The target is a bacterial CdiA-CT RNase A domain-containing protein from Streptomyces.

Target sequence: MVGSHVVDKHVGKTDEQLEQQLRDRQIVRPNGIRPEAISSFENLADAQRYTQAALDEPSNQRKIGNWLAGNPGPNSSRSLLLTTNDTVGRSWDRGDTAARDVTKVWVVLRPNPGSTPPFVVLTSLPTDKTQHPLRTL

Starting minibinder sequence: SAEEQRRRLNEFNKELVERLVAMLRAGKKLSAKERDELYEEQMREGRKLGLKSNRDQLESVLDHAVYEAFYADDD

Predicted structure:
Amino acid sequence: MVGSHVVDKHVGKTDEQLEQQLRDRQIVRPNGIRPEAISSFENLADAQRYTQAALDEPSNQRKIGNWLAGNPGPNSSRSLLLTTNDTVGRSWDRGDTAARDVTKVWVVLRPNPGSTPPFVVLTSLPTDKTQHPLRTL
Amino acid sequence: SAEEQRRRLNEFNKELVERLVAMLRAGKKLSAKERDELYEEQMREGRKLGLKSNRDQLESVLDHAVYEAFYADDD
């Protein structure tokens, strides 16, 4: 389910590793320094469980079904949000002095025509963000 | 042909993603009105090419631009 990208970037990172990644990754844009945050699930089991929960959420299933019905091309991704009552993982936001517990999961799918299901998980990460940036635009 | 029509829509969406990524990296935002205009444009392009589009298709192009602009840099 989750691939090597999620494991490498978003699983089992200590707070010190999260901060170090923010220090190492500083891409200056007119709208700020990217990334704005680095986050991690505690372990692979949590990453798998919460990613699957995001996929299984009924409104996300509707979004996936409608998206796939259009036979999406390569410049297409589907972003999903899961809100939980749990600590899902930890996030260190740029400018903060410590990591903090977060309760949401952001999942991004890409099309994979010919497979079952016809998508793959491109990334999955813990977050507290509730808004898709282009949705507010 | 259906294959050529699909290829042309994919090229249109690629160019749209590139423009949106550049906009996002420049700190610009789309208003709700501008997003609706993009939706109507994508619907028109799909109809010109004999393809059906829907709002989830446009949203998936926007989702891709957000991923490329903000999260792909994670690598």

Nothing here is measured experimentally; all structures and binding effects are computational predictions.

Q: Can the binder mutations K14Q, A32F and V61S be regarded as beneficial for engaging the target? In the starting design, our baseline, K14 rests against target N75, V61 grazes it, and A32 has no steady contact.

A: No, they are predicted to be detrimental. Positions 14 and 61 lose touch with the target, F32 only brushes target R135 and L137, and binder Y67 leaves target V108. Less packing around the target's N75 loop may contribute. The baseline stays.

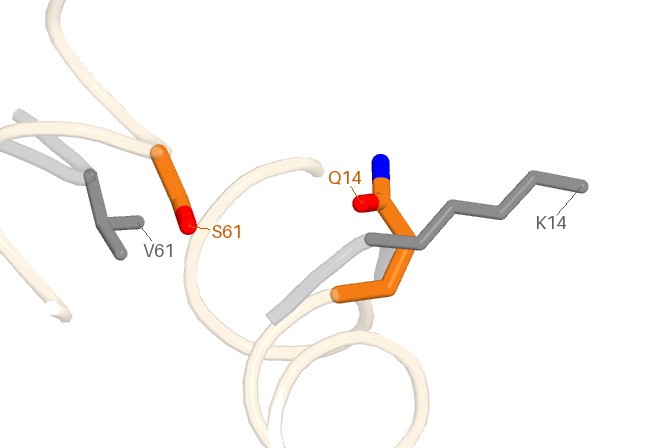
K14Q and V61S, with the old binder overlaid on the new pose: old side chains are gray, new ones orange, and target residues, blue elsewhere, are too distant to draw. These views use one predicted model apiece and draw its polar contacts as dashes; some don't hold up in repeat predictions, and the text doesn't count them.

Q: Would N10Q and D75T be a step backward for this binder? N10 skims target G73, P74 and N75, while the terminal D75 packs against target H5 and hydrogen-bonds to it.

A: Yes, predicted binding worsens, so both are dropped. Q10 settles on target P74, but T75 holds target H5 only through its backbone. Binder Y67 and Y71 also lose target T123 and L125, respectively, suggesting a looser grip at the binder's C-terminal end.

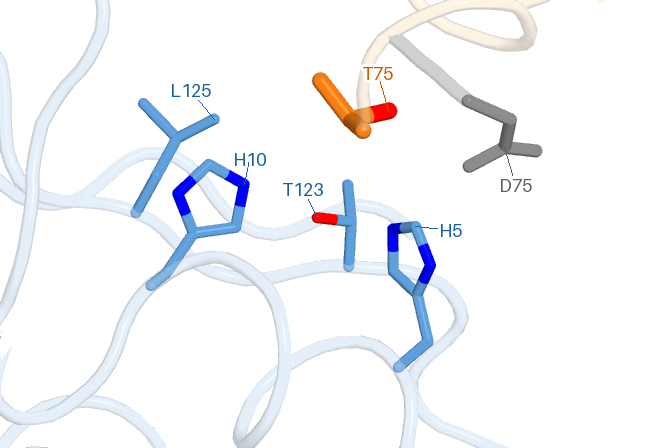
D75T near target H5, H10, T123 and L125, with the old binder overlaid on the new pose.

Q: Do N10D, N54D and S60G compromise binding relative to the baseline? N10 skims target G73 to N75, and N54 grazes target N66. S60, in helix 3, lies against target W67 and hydrogen-bonds to target S76 and S77.

A: No, the design roughly matches the baseline in prediction, without replacing it. D10 keeps the same light contacts, and D54 has no steady partner. G60 retains only the backbone-to-backbone bond with target S77, which needs no side chain and may explain why glycine is tolerated.

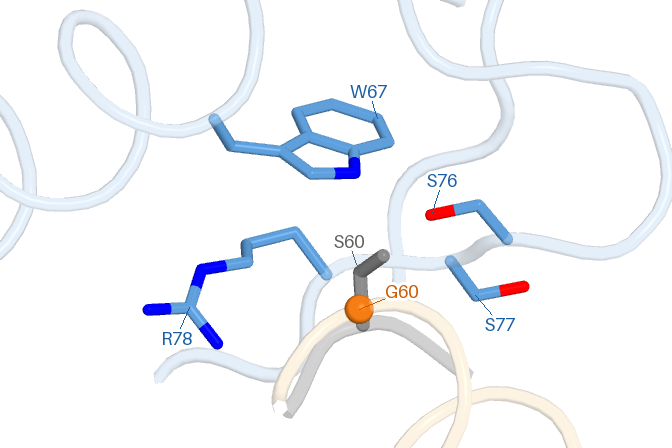
S60G beside target W67, S76, S77 and R78.

Q: Following R6M, D56E and F70Y, how does the binder compare with the baseline? R6 hydrogen-bonds to the backbone of target G70 and N71, D56 engages target N66 and R78, and F70 rests on target R34 and P133.

A: It is predicted to bind comparably, and the baseline stands. M6 disengages, and Y70 keeps only target R34. E56 loses the hydrogen bond to target N66 but preserves the salt bridge with target R78, so either acid seems to serve here.

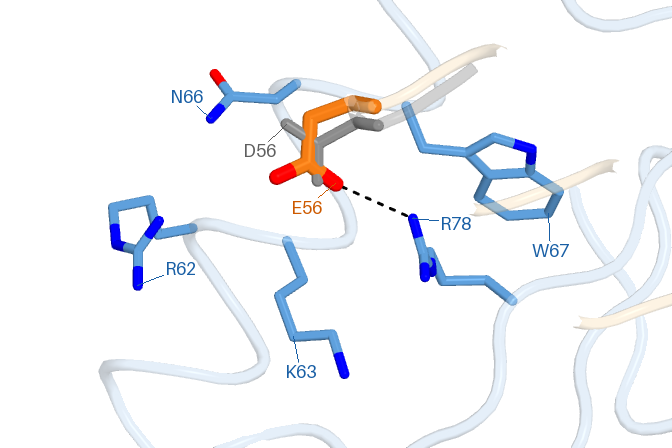
D56E among target R62, K63, N66, W67 and R78.

Q: Do N10Y, A32F and V66L improve binding, or are they a liability? N10 skims the target's P74 loop, A32 has no steady partner, and V66 in helix 3 nestles against target H132, P133 and L134.

A: They are a predicted liability and are discarded. Y10 meets target N75 and F32 meets target R135 and T136, but L66 loses target P133, and binder K14 loses target N75. Leucine may fit the valine site poorly, though the three effects cannot be separated.

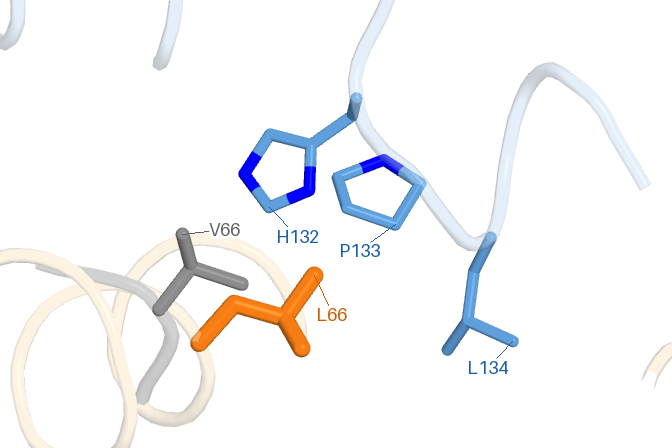
V66L beside target H132, P133 and L134.

Q: Can R25S and F70W be regarded as beneficial? Binder R25 lies against the similarly charged target R29, and F70 contacts target R34 and P133.

A: No, they are computed to be inconsequential and are not kept. S25 removes the like-charge pairing, while W70 adds packing with target N31 and a backbone hydrogen bond to target R34. These gains may be offset as binder Y67 and Y71 lose target T123 and L125.

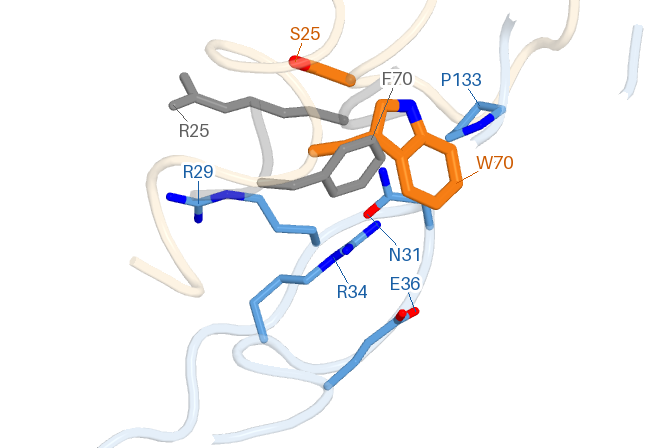
F70W and R25S with target R29, N31, R34, E36 and P133.

Q: Would L24F and D63E be a step backward? L24, in helix 1, touches target L134 and bonds through its backbone to target N31. D63, in helix 3, forms a salt bridge with target R78 and hydrogen bonds with target S79 and H132.

A: No, they are a predicted step forward, and this design becomes the baseline. F24 keeps its backbone bond and now meets target L137. E63 keeps the salt bridge and the bond to target S79, and lies against target H132 and L134. Its extra methylene plausibly adds packing while preserving charge pairing, although either mutation could be responsible.

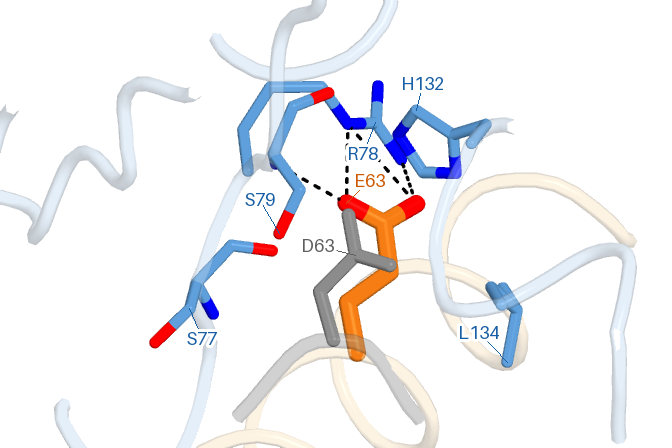
D63E with target S77, R78, S79, H132 and L134.

Q: Do A26S, E63K and Y67F compromise binding relative to this baseline? A26 grazes target P30, E63 pairs with target R78, and Y67 covers the target's strand residues V108 and L122.

A: Yes, they severely compromise predicted binding and are rejected. S26 changes little and F67 still covers the strands, but binder K63 now faces the positive charges of target K63 and R78. Swapping a salt bridge for repulsion is the likeliest cause.

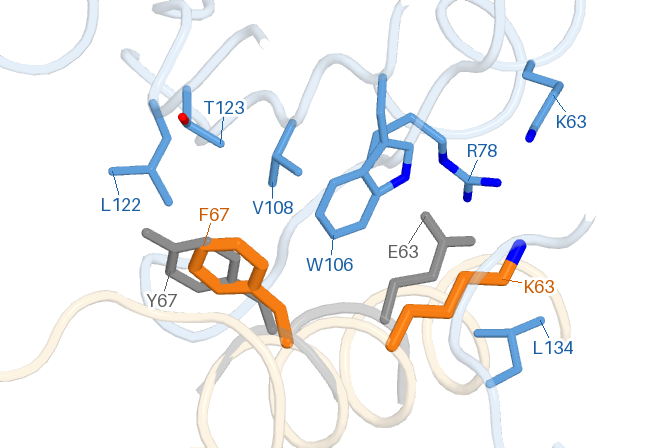
E63K and Y67F with target K63, R78, W106, V108, L122, T123 and L134.

Q: Following N10D and E59Q, how does the binder compare with the baseline? N10 now rests on target P74, and E59 lightly contacts target R78 and L134.

A: Its computed binding is comparable, so the baseline is unchanged. D10 adds a backbone hydrogen bond to target N75, and Q59 leans on target L134. With no steady salt bridge to lose, position 59 apparently does not need its charge.

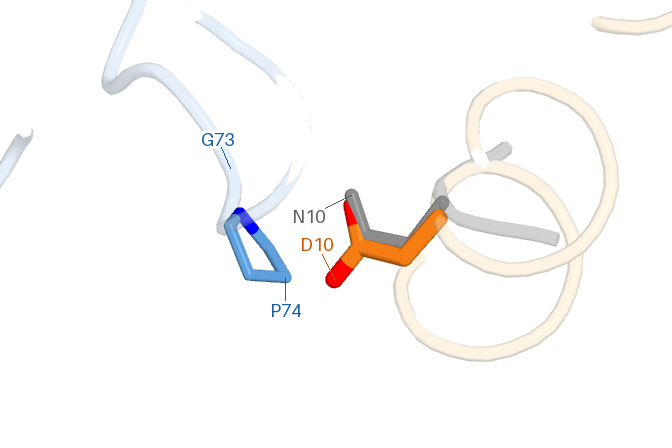
N10D beside target G73 and P74.

Q: Do R6D, F24I and E63D improve binding, or are they a liability? R6 brushes target G70 and N71, F24 contacts target N31 and L137, and E63 engages target R78, S79, H132 and L134.

A: They are modelled as a liability and set aside. D6 has no steady partner, while I24 preserves the phenylalanine's contacts. D63 retains its salt bridge but stops packing against target H132 and L134, and binder D56 loses its bridge to target R78. This fits a preference for the longer acid at 63 without proving it.

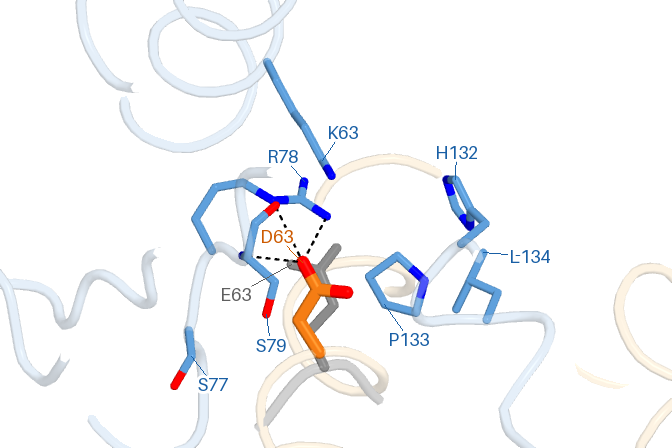
E63D among target K63, S77, R78, S79, H132, P133 and L134.

Q: Can V17S and E59W be regarded as beneficial? V17 just reaches target N75, and E59 grazes target R78 and L134.

A: No, their predicted effect is inconsequential, and neither is retained. S17 sits against target N75 and W59 against target L134. Position 59 appears to have room for a large ring, with no evident reward for filling it.

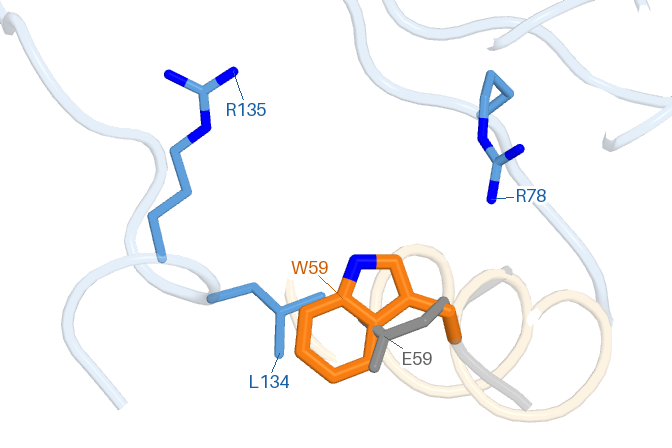
E59W near target R78, L134 and R135.

Q: Would N13H and R25F be a step backward? N13 brushes target N75. Binder R25 lies against target R29 and shares a backbone-to-backbone hydrogen bond with target N31.

A: Yes, predicted binding worsens greatly, and the baseline holds. H13 makes no steady contact, and F25 moves to target P30. Binder positions 24 and 25 both lose their backbone bonds to target N31, while binder N10 and K14 leave target P74 and N75. A loosened helix 1 probably outweighs any relief of charge repulsion.

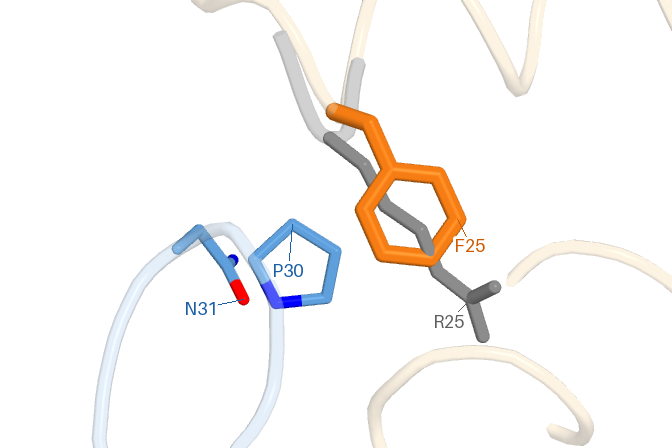
R25F near target P30 and N31, with the old binder overlaid on the new pose.

Q: Do N10D, E15Q and E59Q compromise binding relative to the baseline? N10 rests on target P74, E15 in helix 1 has no steady contact, and E59 grazes target R78 and L134.

A: No, they are a predicted improvement, and all three enter the baseline. D10 adds a backbone bond to target N75, Q59 brushes target R78 and L137, and binder Q57 engages target G70. Since N10D and E59Q alone are neutral, E15Q appears to make the difference in this combination. Yet Q15 has no steady target contact, so its contribution remains unexplained.

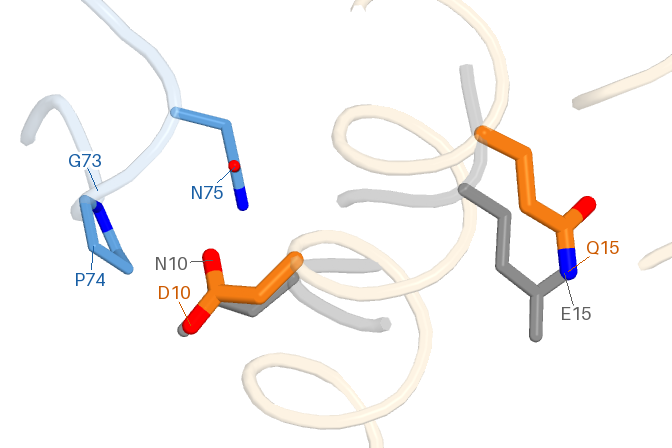
N10D and E15Q with target G73, P74 and N75.

Q: Following H64Q and A69W, how does the binder compare with the updated baseline? In helix 3, H64 lies along target N75, S76 and S77, hydrogen-bonding to the last, and A69 just reaches target R34.

A: It is expected to bind worse, so neither is kept. Q64 preserves the histidine's partners, and W69 reaches target R29 and bonds through its backbone to target R34. However, binder R25 loses its packing with target R29, and binder F24 its bond to target N31. The bulky tryptophan may displace helix 1 from that loop.

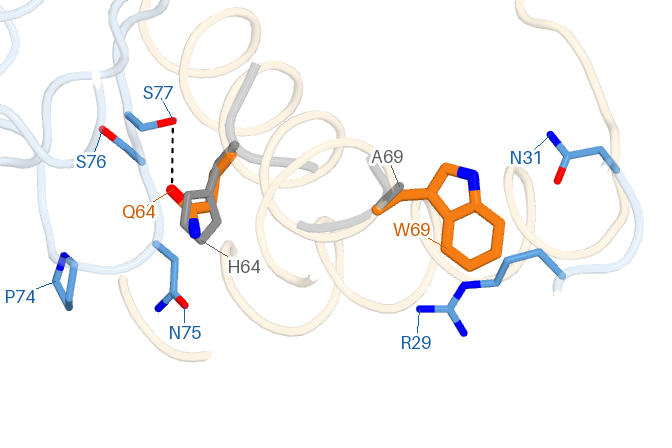
H64Q and A69W with target R29, N31, P74, N75, S76 and S77.

Q: Do Y67R and A69L improve binding, or are they a liability? Y67 covers target V108, L122 and T123, while A69 grazes target R34.

A: They are a major predicted liability and are discarded. R67 keeps only target V108, L69 engages target R34 and E36, and the binder shifts, losing contacts at its own R6 and D10. A charged arginine probably suits this largely nonpolar patch poorly, and extra bulk at 69 may encourage the shift.

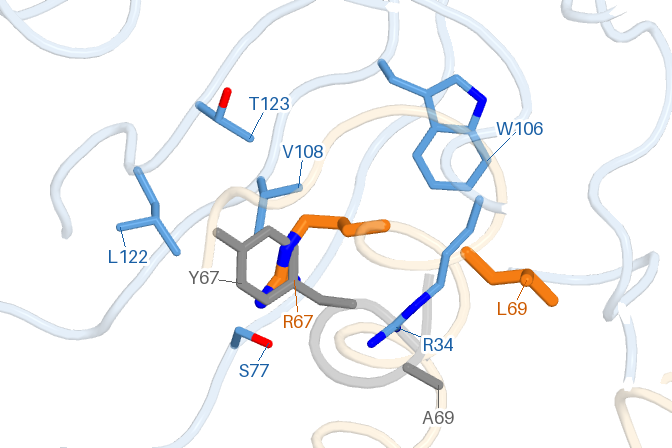
Y67R and A69L with target R34, S77, W106, V108, L122 and T123.

Q: Can F24K, R35H and E63R be regarded as beneficial? F24 bonds through its backbone to target N31, R35 in helix 2 holds target L137, and E63 engages target R78, S79 and L134.

A: No, they are predicted to be highly detrimental, and the baseline remains. The binder cannot be placed reliably, so there are no new contacts to interpret. Repulsion between binder R63 and target R78 would echo E63K, but the other mutations may also contribute.

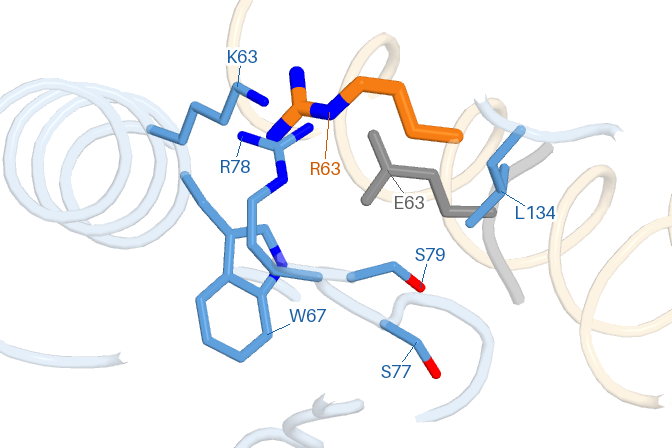
E63R overlaid on the earlier design's pose, near target K63, W67, S77, R78, S79 and L134.

Q: Would R6Y, K14Q and Y71F be a step backward? R6 hydrogen-bonds to the backbone of target N71, K14 touches target N75, and Y71 rests on target W106 and H132.

A: No, the prediction is more like standing still, and the baseline stays. Y6 lies along target N71 to G73 and bonds to the backbone of target P72, perhaps replacing the arginine's contribution. F71 keeps target W106 and Q14 keeps target N75, suggesting that neither the hydroxyl at 71 nor the charge at 14 is essential.

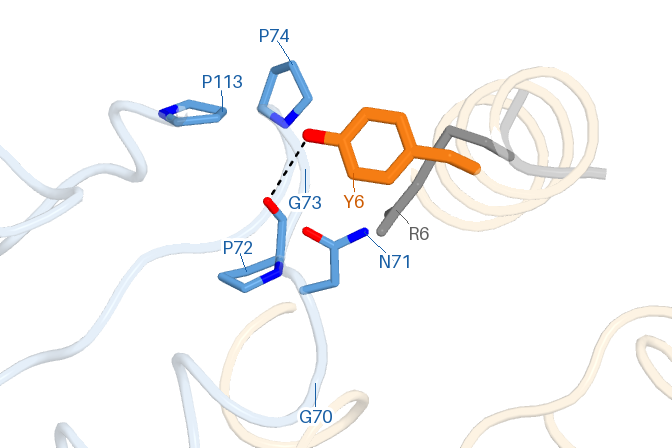
R6Y with target G70, N71, P72, G73, P74 and P113.

Q: Do Q59Y, E63K and Y71N compromise binding relative to the baseline? Q59 brushes target R78 and L137, E63 engages target R78, S79 and L134, and Y71 contacts target W106 and H132.

A: Yes, computed binding suffers badly, and none is kept. Y59 only grazes target R78, and binder N71 retains only target W106. Binder K63 scarcely reaches target S77, and the salt bridges from positions 56 and 63 to target R78 both disappear. Charge reversal is again the leading suspect.

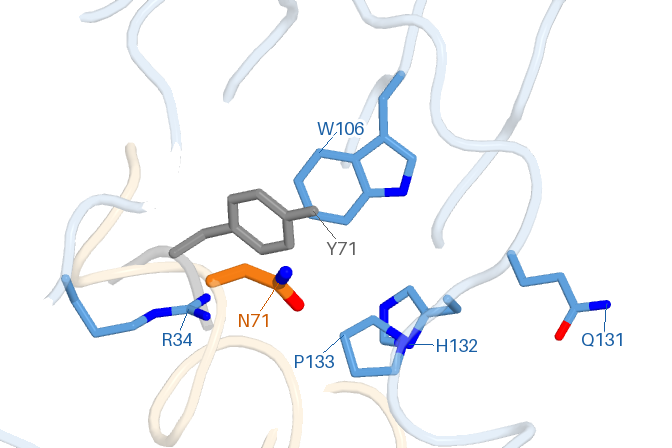
Y71N among target R34, W106, Q131, H132 and P133.

The best design overall carries N10D, E15Q, L24F, E59Q and D63E, and is predicted to bind far better than the start.

Final sequence: SAEEQRRRLDEFNKQLVERLVAMFRAGKKLSAKERDELYEEQMREGRKLGLKSNRDQLQSVLEHAVYEAFYADDD

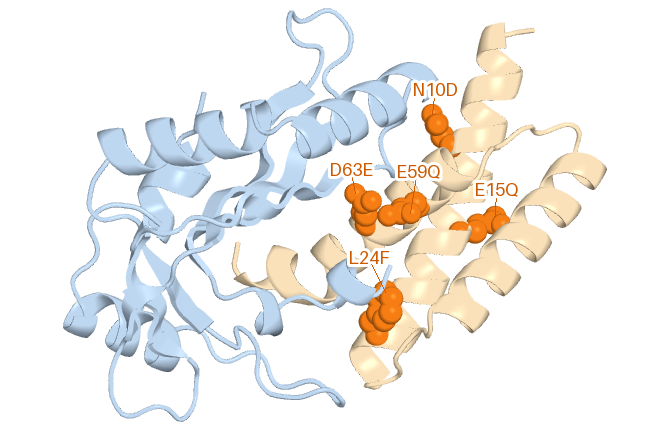
The final complex, with the target pale blue, the binder pale orange, and side chains that differ from the start as orange spheres.

The predictions favor an interface carried by the binder's helix 3, with acids at 56 and 63 facing target R78. Glutamate appears to suit 63 best, and every design with lysine or arginine there fares far worse, although always alongside other mutations. The favored helix also has H64 along target N75 to S77, a compact V66 against target P133 and L134, an aromatic ring at 67 over target V108 and L122, and further aromatics at 70 and 71. Just beyond it, D75 holds target H5.

In helix 1, the predictions favor keeping the backbone at 24 and 25 bonded to target N31, with phenylalanine at 24 in the best design and a neutral glutamine at 15. Binder positions 6 and 59 seem to accept varied side chains. The changes to avoid appear to be positive charge at 63 or 67, bulk at 69, and added contacts that come at the cost of helix 1's hold on the target's loops.